Design review of a nanobody against a MazG-like protein

The target was an NTP pyrophosphohydrolase MazG-like domain-containing protein, or possibly one domain of it. Its site comprised helical surfaces rich in charged residues and a short connecting loop.

Target sequence: MSKTIQQLQKLMVDQLKRRGYYPKEEKEVLLRLGEEMGEVFEAVRENQTKKELSYEVVDVFWNVLRFCELKNIDLEKSFIEKLEKNEQRPLPKKVKNVSENS

Starting nanobody (VHH, 119 residues): QLQLVESGGGLVQAGGSLRLSCTASGRTKDMGWFRQGPGKEREFVALISGSGSFTYYADSVKGRFTISRDNAKNTLYLQMNSLKSEDTAVYYCAADRQRTEFPGDFDYWGKGTRVTVSS

Computed backbone of the complex, before any changes:
Amino acid sequence: MSKTIQQLQKLMVDQLKRRGYYPKEEKEVLLRLGEEMGEVFEAVRENQTKKELSYEVVDVFWNVLRFCELKNIDLEKSFIEKLEKNEQRPLPKKVKNVSENS
Amino acid sequence: QLQLVESGGGLVQAGGSLRLSCTASGRTKDMGWFRQGPGKEREFVALISGSGSFTYYADSVKGRFTISRDNAKNTLYLQMNSLKSEDTAVYYCAADRQRTEFPGDFDYWGKGTRVTVSS
């Protein structure tokens, strides 16, 4: 059965509380997030298995959720809002100047 | 199967210093040190991330112990300064090949090295 991002975040927080310590500071979480991205790059570079790569990707997502928890960000709500904003953007035109956008 | 071998334990007087080493047989992610004193349960001492970018210490050793690693040698270190009699314990190296946020759940453990601090 599928779980929402909010449900996954709650499961993560509950597990952290039950099992003890975890880095509490925003800077430490950001450093861990950067380190996990490096592990994803390494997994691809070394042709690790899909299962190994998926676990490295999960570690990145885990730290994104951790950071959102620390900053009181509702990631699911923000994600949906961003999707809607992106859908409302005009489609690119063939002759449009690339310097106008991000 | 990942193997961990500790070394550097011994007898040292209170106030002294000792450096523990742990060599892993292969690549690891987070690594840590744990210890078990006489008649006590095993307790967390220190943890270091795979790249070495951050570390965590038990309050009882903070400021006195330093965890570090040399990934080129697959070796973990624990520098123990200002040793006290309550630091007497068997020190265990622990490692994980999958990153976790739960140091007490490390999958691989060494056999330990004994540290005795005499007064």

All structures and outcomes described here were computed predictions, and none was measured. Numbering runs sequentially along each chain and follows no antibody scheme. A script chose replacements in the binder, and each mutant was compared with its parent, the best design up to that point. The starting design had no reliable placement on the target.

1. The first mutant changed arginine 99 to asparagine, glutamate 101 to arginine and proline 103 to leucine, and it beat the starting design on predicted affinity. A defined pose emerged, with all three positions in the binder's CDR3 loop meeting the target. Asn99 hydrogen-bonded to target Glu36, Arg101 lay against target Tyr21 and Trp62, and Leu103 rested on target Tyr22. Removing a negative charge near the acidic helices may have helped, although no replacement was tested alone. This mutant became the parent.

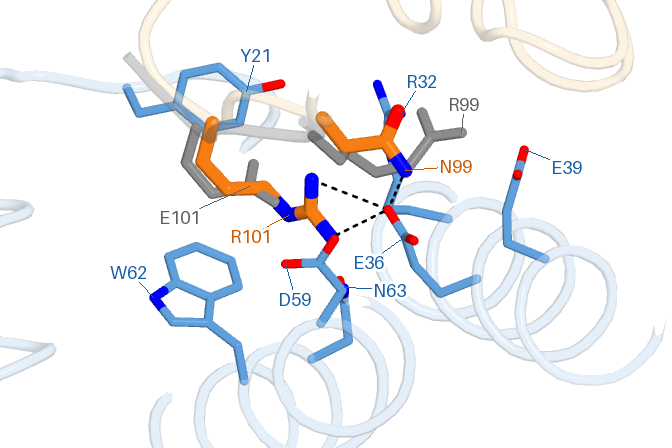
Glutamate 101 to arginine and arginine 99 to asparagine near target Tyr21, Glu36 and Trp62, with old side chains gray, new ones orange and target residues blue. Only one of the repeated predictions is pictured each time, with dashes for its possible hydrogen bonds; the text goes by what most predictions agree on, which may be fewer bonds.

2. With arginine 27 to serine and arginine 101 to aspartate, the modelled complex appeared less stable than the parent's. Binder Arg27 had formed a salt bridge with target Glu42, and Arg101 had leaned on the target's aromatic rings. The mutant could not be placed reliably, possibly because target Glu36 and Asp59 repelled the new aspartate, and it was dropped.

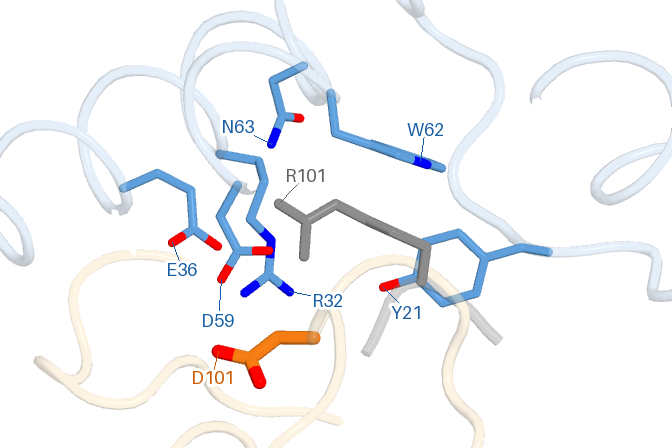
Arginine 101 to aspartate, overlaid on the parent's pose, with target Tyr21, Glu36, Asp59 and Trp62.

3. For lysine 29 to glycine and asparagine 99 to lysine, the computed outcome was strongly negative for binding. In the parent, Lys29 in CDR1 paired with target Glu39 and Glu56, while Asn99 bonded to target Glu36. The mutant had no settled pose. Glycine cannot form those salt bridges, and a lysine at 99 apparently did not compensate.

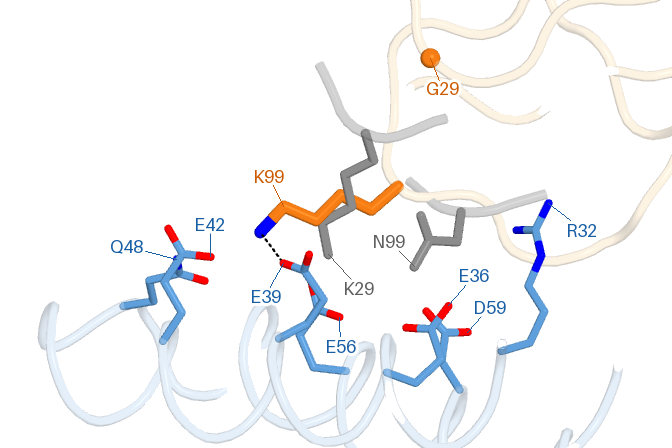
Asparagine 99 to lysine and lysine 29 to glycine, with target Glu36, Glu39 and Glu56.

4. Threonine 100 to serine with arginine 101 to tyrosine amounted to a neutral change in the prediction. Binder Tyr101 lay against target Trp62 and hydrogen-bonded to target Asp59. However, Ser100 lost threonine's marginal contact with target Arg32, and binder Phe54 and Asn99 no longer packed against target Arg32 and Glu36, respectively. Gains and losses may have cancelled, and the parent was kept.

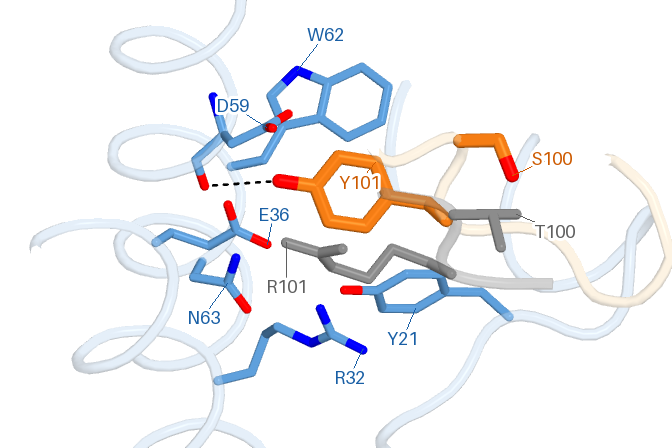
Arginine 101 to tyrosine and threonine 100 to serine, with target Arg32, Asp59 and Trp62.

5. Asparagine 99 to tyrosine with arginine 101 to tyrosine was predicted to be roughly binding-neutral. Binder position 99 traded its hydrogen bond to target Glu36 for packing against target Asp59, and Tyr101 met only target Trp62. Binder Lys29 lost its salt bridge to target Glu39, and binder Tyr56 left target Tyr22. The added aromatic surface seemed only to offset these losses, so the parent stayed.

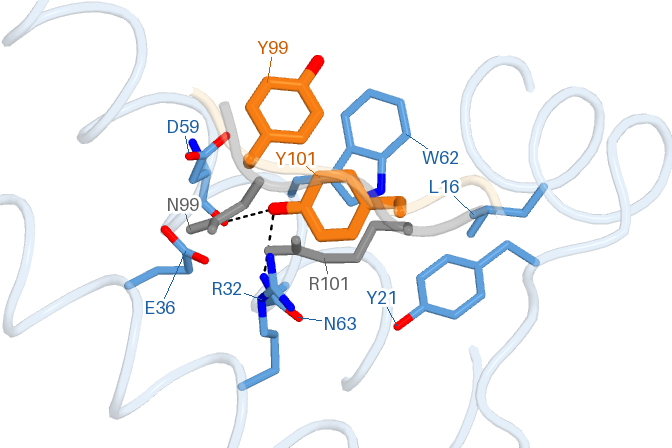
Arginine 101 to tyrosine and asparagine 99 to tyrosine, with target Glu36, Asp59 and Trp62.

6. After lysine 29 to asparagine and serine 49 to tyrosine, predicted binding was far worse than the parent's. No dependable pose remained. Asparagine lacked the charge that had paired with target Glu39 and Glu56. Binder Ser49, in CDR2, had hydrogen-bonded to target Glu35 at close range, where a tyrosine ring may not have fitted.

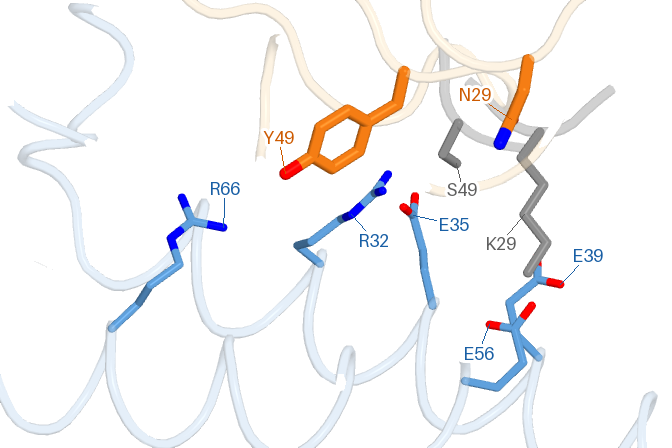
Serine 49 to tyrosine and lysine 29 to asparagine, with target Glu35, Glu39 and Glu56.

7. The mutant with arginine 101 to tyrosine and glycine 104 to aspartate won against the parent on predicted affinity. Tyr101 packed against target Arg32, Asp59 and Trp62, hydrogen-bonded to target Glu36, Asp59 and Asn63, and made a backbone bond with target Tyr22. Where glycine had made no lasting contact, Asp104 formed a salt bridge with target Arg19. Binder Leu103 added a backbone bond to target Gly20, while Asn99 lost its packing against target Glu36. Since earlier Tyr101 mutants had only tied, Asp104 plausibly helped seat the loop, though those mutants carried other changes. This became the parent.

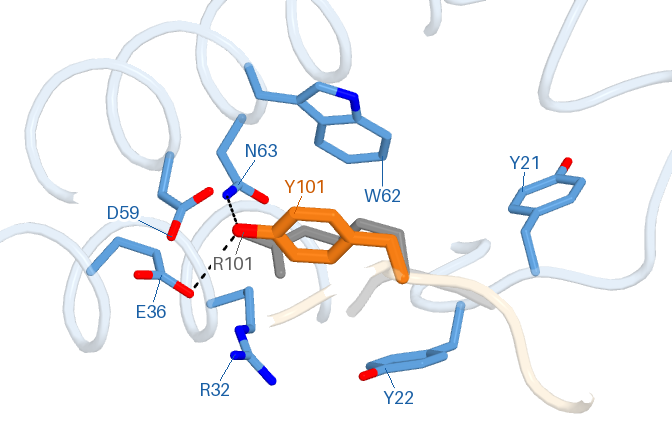
Arginine 101 to tyrosine, with target Tyr22, Arg32, Glu36, Asp59, Trp62 and Asn63.

8. Carrying tyrosine 101 to phenylalanine and phenylalanine 102 to proline, the modelled complex appeared much less stable than the parent's. Its pose became uncertain. Phe101 lacked the hydroxyl available for bonding to the target's acids. Proline removed a ring that had covered target Gln15, Leu16, Arg19 and Tyr21, and it may also have distorted CDR3.

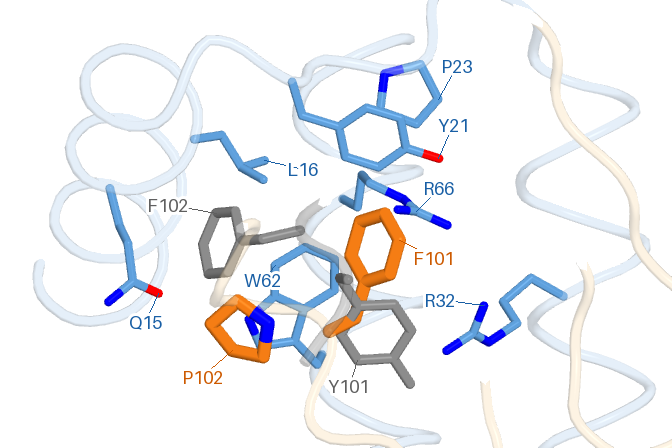
Tyrosine 101 to phenylalanine and phenylalanine 102 to proline, with target Gln15, Leu16, Tyr21 and Trp62.

9. Glycine 50 to tyrosine with tyrosine 101 to leucine gave a strongly negative computed outcome for binding. Gly50 had bonded through its backbone to target Glu35, whereas Tyr50 only grazed target Glu35 and Glu39, and binder Ser49 lost its bond to Glu35 too. Leu101 still reached target Trp62 but made none of tyrosine's hydrogen bonds. Binder Asn99 regained packing against target Glu36, while Phe102 left target Tyr21. The lost polar contacts were a likely cause.

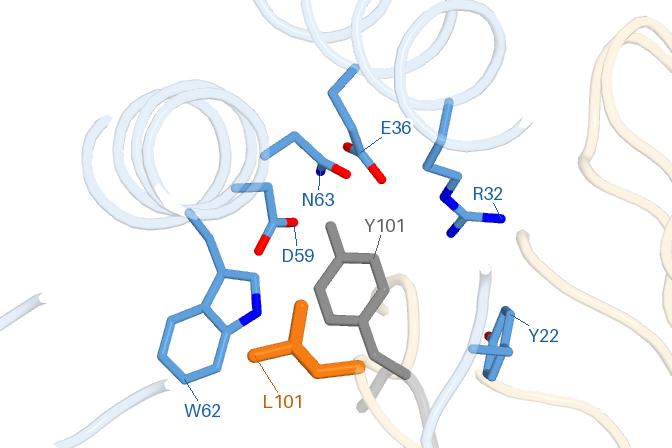
Tyrosine 101 to leucine, with target Glu36, Asp59, Trp62 and Asn63.

10. Serine 49 to arginine with leucine 103 to glutamate was a large predicted setback. The binder no longer had a credible placement. Although arginine could in principle pair with target Glu35, it may have been too long for the space serine occupied. Glutamate put a charge where binder Leu103 had offered a nonpolar surface to target Tyr21 and Tyr22.

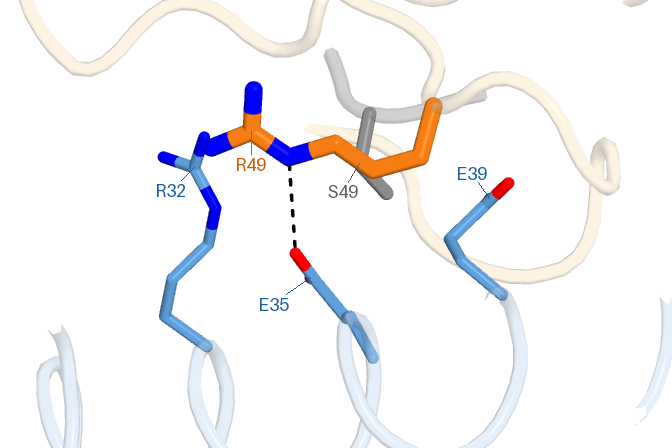
Serine 49 to arginine, with target Arg32, Glu35 and Glu39.

11. Tyrosine 101 to lysine with phenylalanine 102 to methionine was a heavy loss for predicted binding. The parent's two rings had together spanned the target from Gln15 and Leu16 to Asp59 and Trp62, and the mutant found no clear pose. Flexible chains probably reproduced that shape poorly, even though lysine's charge complemented the nearby acids.

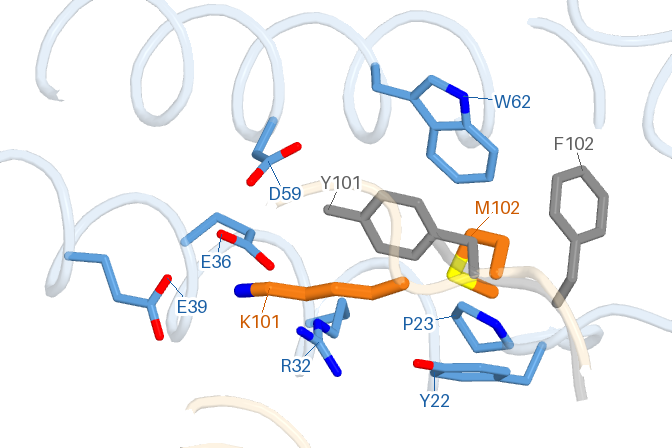
Tyrosine 101 to lysine and phenylalanine 102 to methionine, overlaid on the parent's pose, with target Tyr22, Glu36, Asp59 and Trp62.

12. After arginine 27 to glutamine and threonine 100 to leucine, predicted binding was better than the parent's. The new side chains did not explain this: Gln27 gave up salt bridges to target Glu42 and Glu46, and Leu100 only brushed target Tyr22 and Arg32, where threonine had made no steady contact. Elsewhere, binder Phe54, Tyr56 and Asn99 gained packing against target Leu31, Pro23 and Arg32, respectively. Hydrogen bonds from binder Asp30 and Tyr101 to target Tyr22, and from binder Gly50 to target Glu35, disappeared. The interface may have shifted to a closer fit. This mutant became the parent.

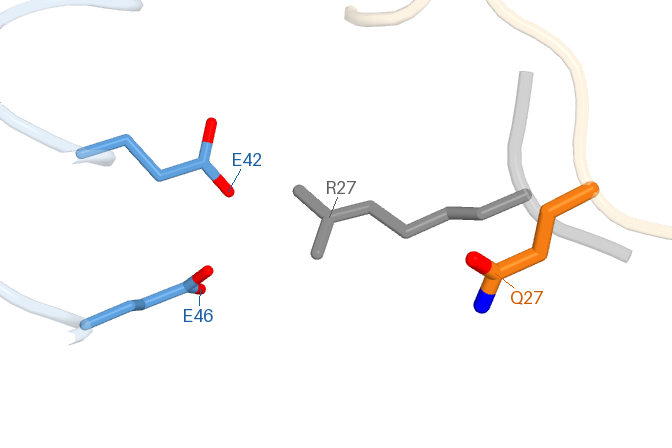
Arginine 27 to glutamine, with target Glu42 and Glu46.

13. The mutant with phenylalanine 54 to isoleucine and aspartate 104 to glycine lost to the parent by a wide margin on predicted affinity. Its position on the target was unresolved. Binder Phe54 had rested against target Tyr22, Glu28, Leu31 and Arg32, a patch that isoleucine was probably too small to cover. Glycine also removed the charge that paired with target Arg19.

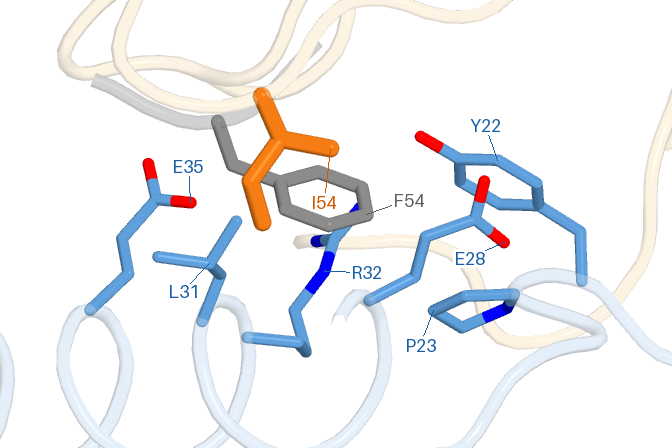
Phenylalanine 54 to isoleucine, with target Tyr22, Glu28, Leu31 and Arg32.

14. With phenylalanine 102 to leucine and leucine 103 to tyrosine, the modelled complex appeared far less stable than the parent's. Phe102 had fitted among target Gln15, Leu16, Arg19 and Trp62, with Leu103 against target Tyr22. Reversing the aromatic and aliphatic order left no trustworthy pose, which suggested that shape mattered beyond hydrophobicity.

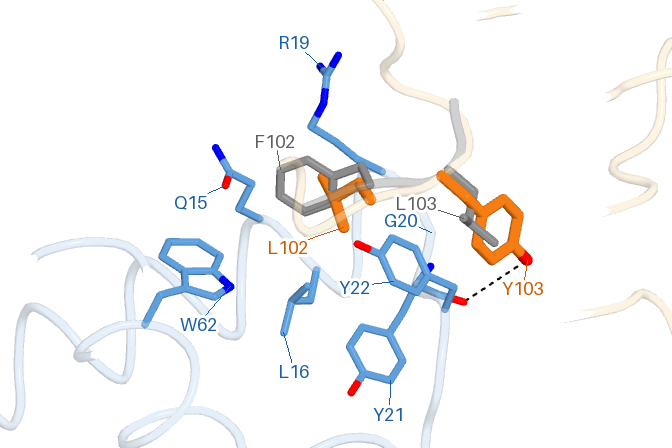
Phenylalanine 102 to leucine and leucine 103 to tyrosine, with target Leu16, Arg19, Tyr22 and Trp62.

15. For lysine 29 to aspartate and phenylalanine 102 to tryptophan, the computed effect on binding was sharply negative. The mutant could not be positioned with confidence. Aspartate would be expected to repel target Glu39 and Glu56, lysine's former partners. Tryptophan may have crowded the space by target Leu16 and Trp62, but the charge reversal prevented judging it separately.

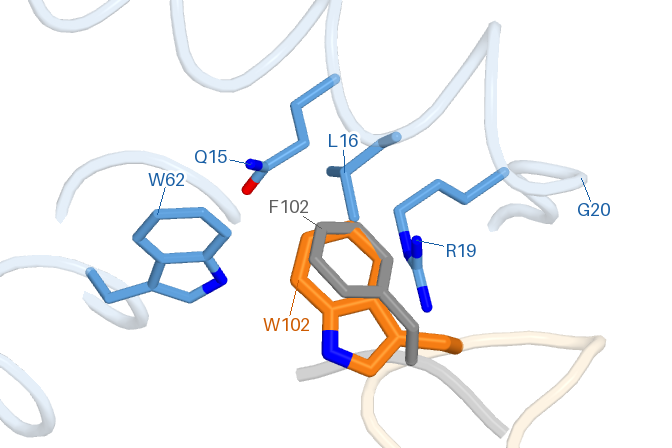
Phenylalanine 102 to tryptophan, with target Gln15, Leu16, Arg19 and Trp62.

16. Serine 49 to glycine with phenylalanine 54 to leucine was a major setback in the prediction. Gly49 lost serine's hydrogen bond to target Glu35 and only skimmed the surface. Leu54 retained target Glu28, Leu31 and Arg32 but missed Tyr22, and binder Asn99 lost a bond to target Glu39. The serine hydroxyl, the ring's reach or both seemed to matter.

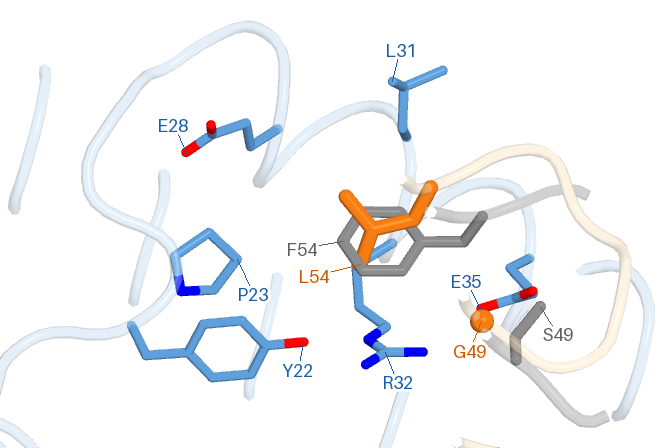
Phenylalanine 54 to leucine and serine 49 to glycine, with target Tyr22, Leu31, Arg32 and Glu35.

17. Asparagine 99 to methionine with tyrosine 101 to aspartate was a large loss for predicted binding. Methionine's side chain could not replace Asn99's hydrogen bonds to target Arg32, Glu36 and Glu39. Aspartate removed the ring against target Trp62 and brought a like charge toward target Asp59. As with the earlier designs that were acidic at 101, no firm pose emerged.

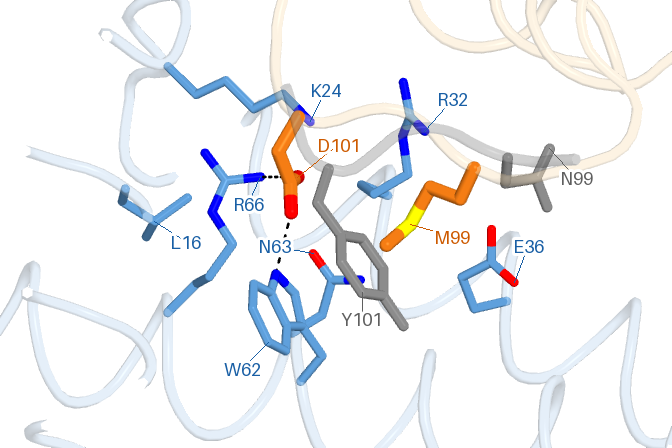
Tyrosine 101 to aspartate and asparagine 99 to methionine, with target Arg32, Glu36 and Trp62.

18. After serine 53 to asparagine and phenylalanine 102 to histidine, predicted binding was much worse than the parent's. Asn53 lost serine's hydrogen bond to target Glu35 and scarcely reached it. His102 stayed against target Gln15, Leu16 and Arg19 and added a bond to Gln15, but lost target Trp62. The new bond apparently did not make up for these losses.

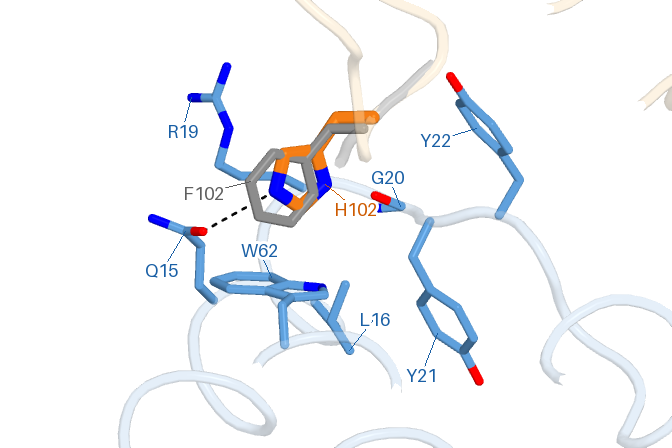
Phenylalanine 102 to histidine, with target Gln15, Leu16, Arg19 and Trp62.

The best design was mutant 12, which built on mutants 1 and 7. It differed from the start by Gln27, Asn99, Leu100, Tyr101, Leu103 and Asp104. Its interface was confidently modelled, and its predicted binding was far better than the starting design's.

Final sequence: QLQLVESGGGLVQAGGSLRLSCTASGQTKDMGWFRQGPGKEREFVALISGSGSFTYYADSVKGRFTISRDNAKNTLYLQMNSLKSEDTAVYYCAADRQNLYFLDDFDYWGKGTRVTVSS

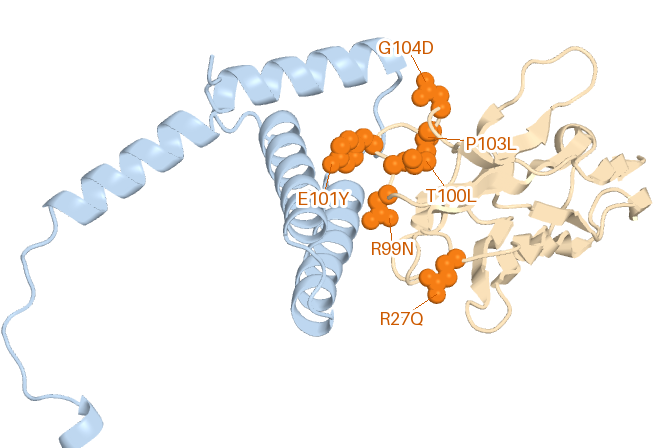
The whole final complex, with the target pale blue, the binder pale orange and side chains that differ from the start as orange spheres.

Because replacements always came together, the preferences at single positions remained inferences. In CDR3, the predictions favored tyrosine at 101, which both covered target Trp62 and bonded to target Asp59, and phenylalanine at 102 against target Gln15, Leu16, Arg19 and Trp62. These were supported by leucine at 103 on target Tyr22 and aspartates at 104 and 105 paired with target Arg19. Asparagine at 99 bonded to target Arg32, Glu36 and Glu39, although tyrosine was tolerated there in one mutant.

Outside CDR3, they favored lysine at 29 for target Glu39 and Glu56, small hydroxyl side chains at 49 and 53 for target Glu35, and phenylalanine at 54 reaching from target Tyr22 to Leu31. The salt bridges from binder position 27 were dispensable. The predictions disfavored mutants with acids at 29, 101 or 103, bulky residues at 49 or 50, smaller aliphatic residues at 54, or any of the tested substitutes for Phe102.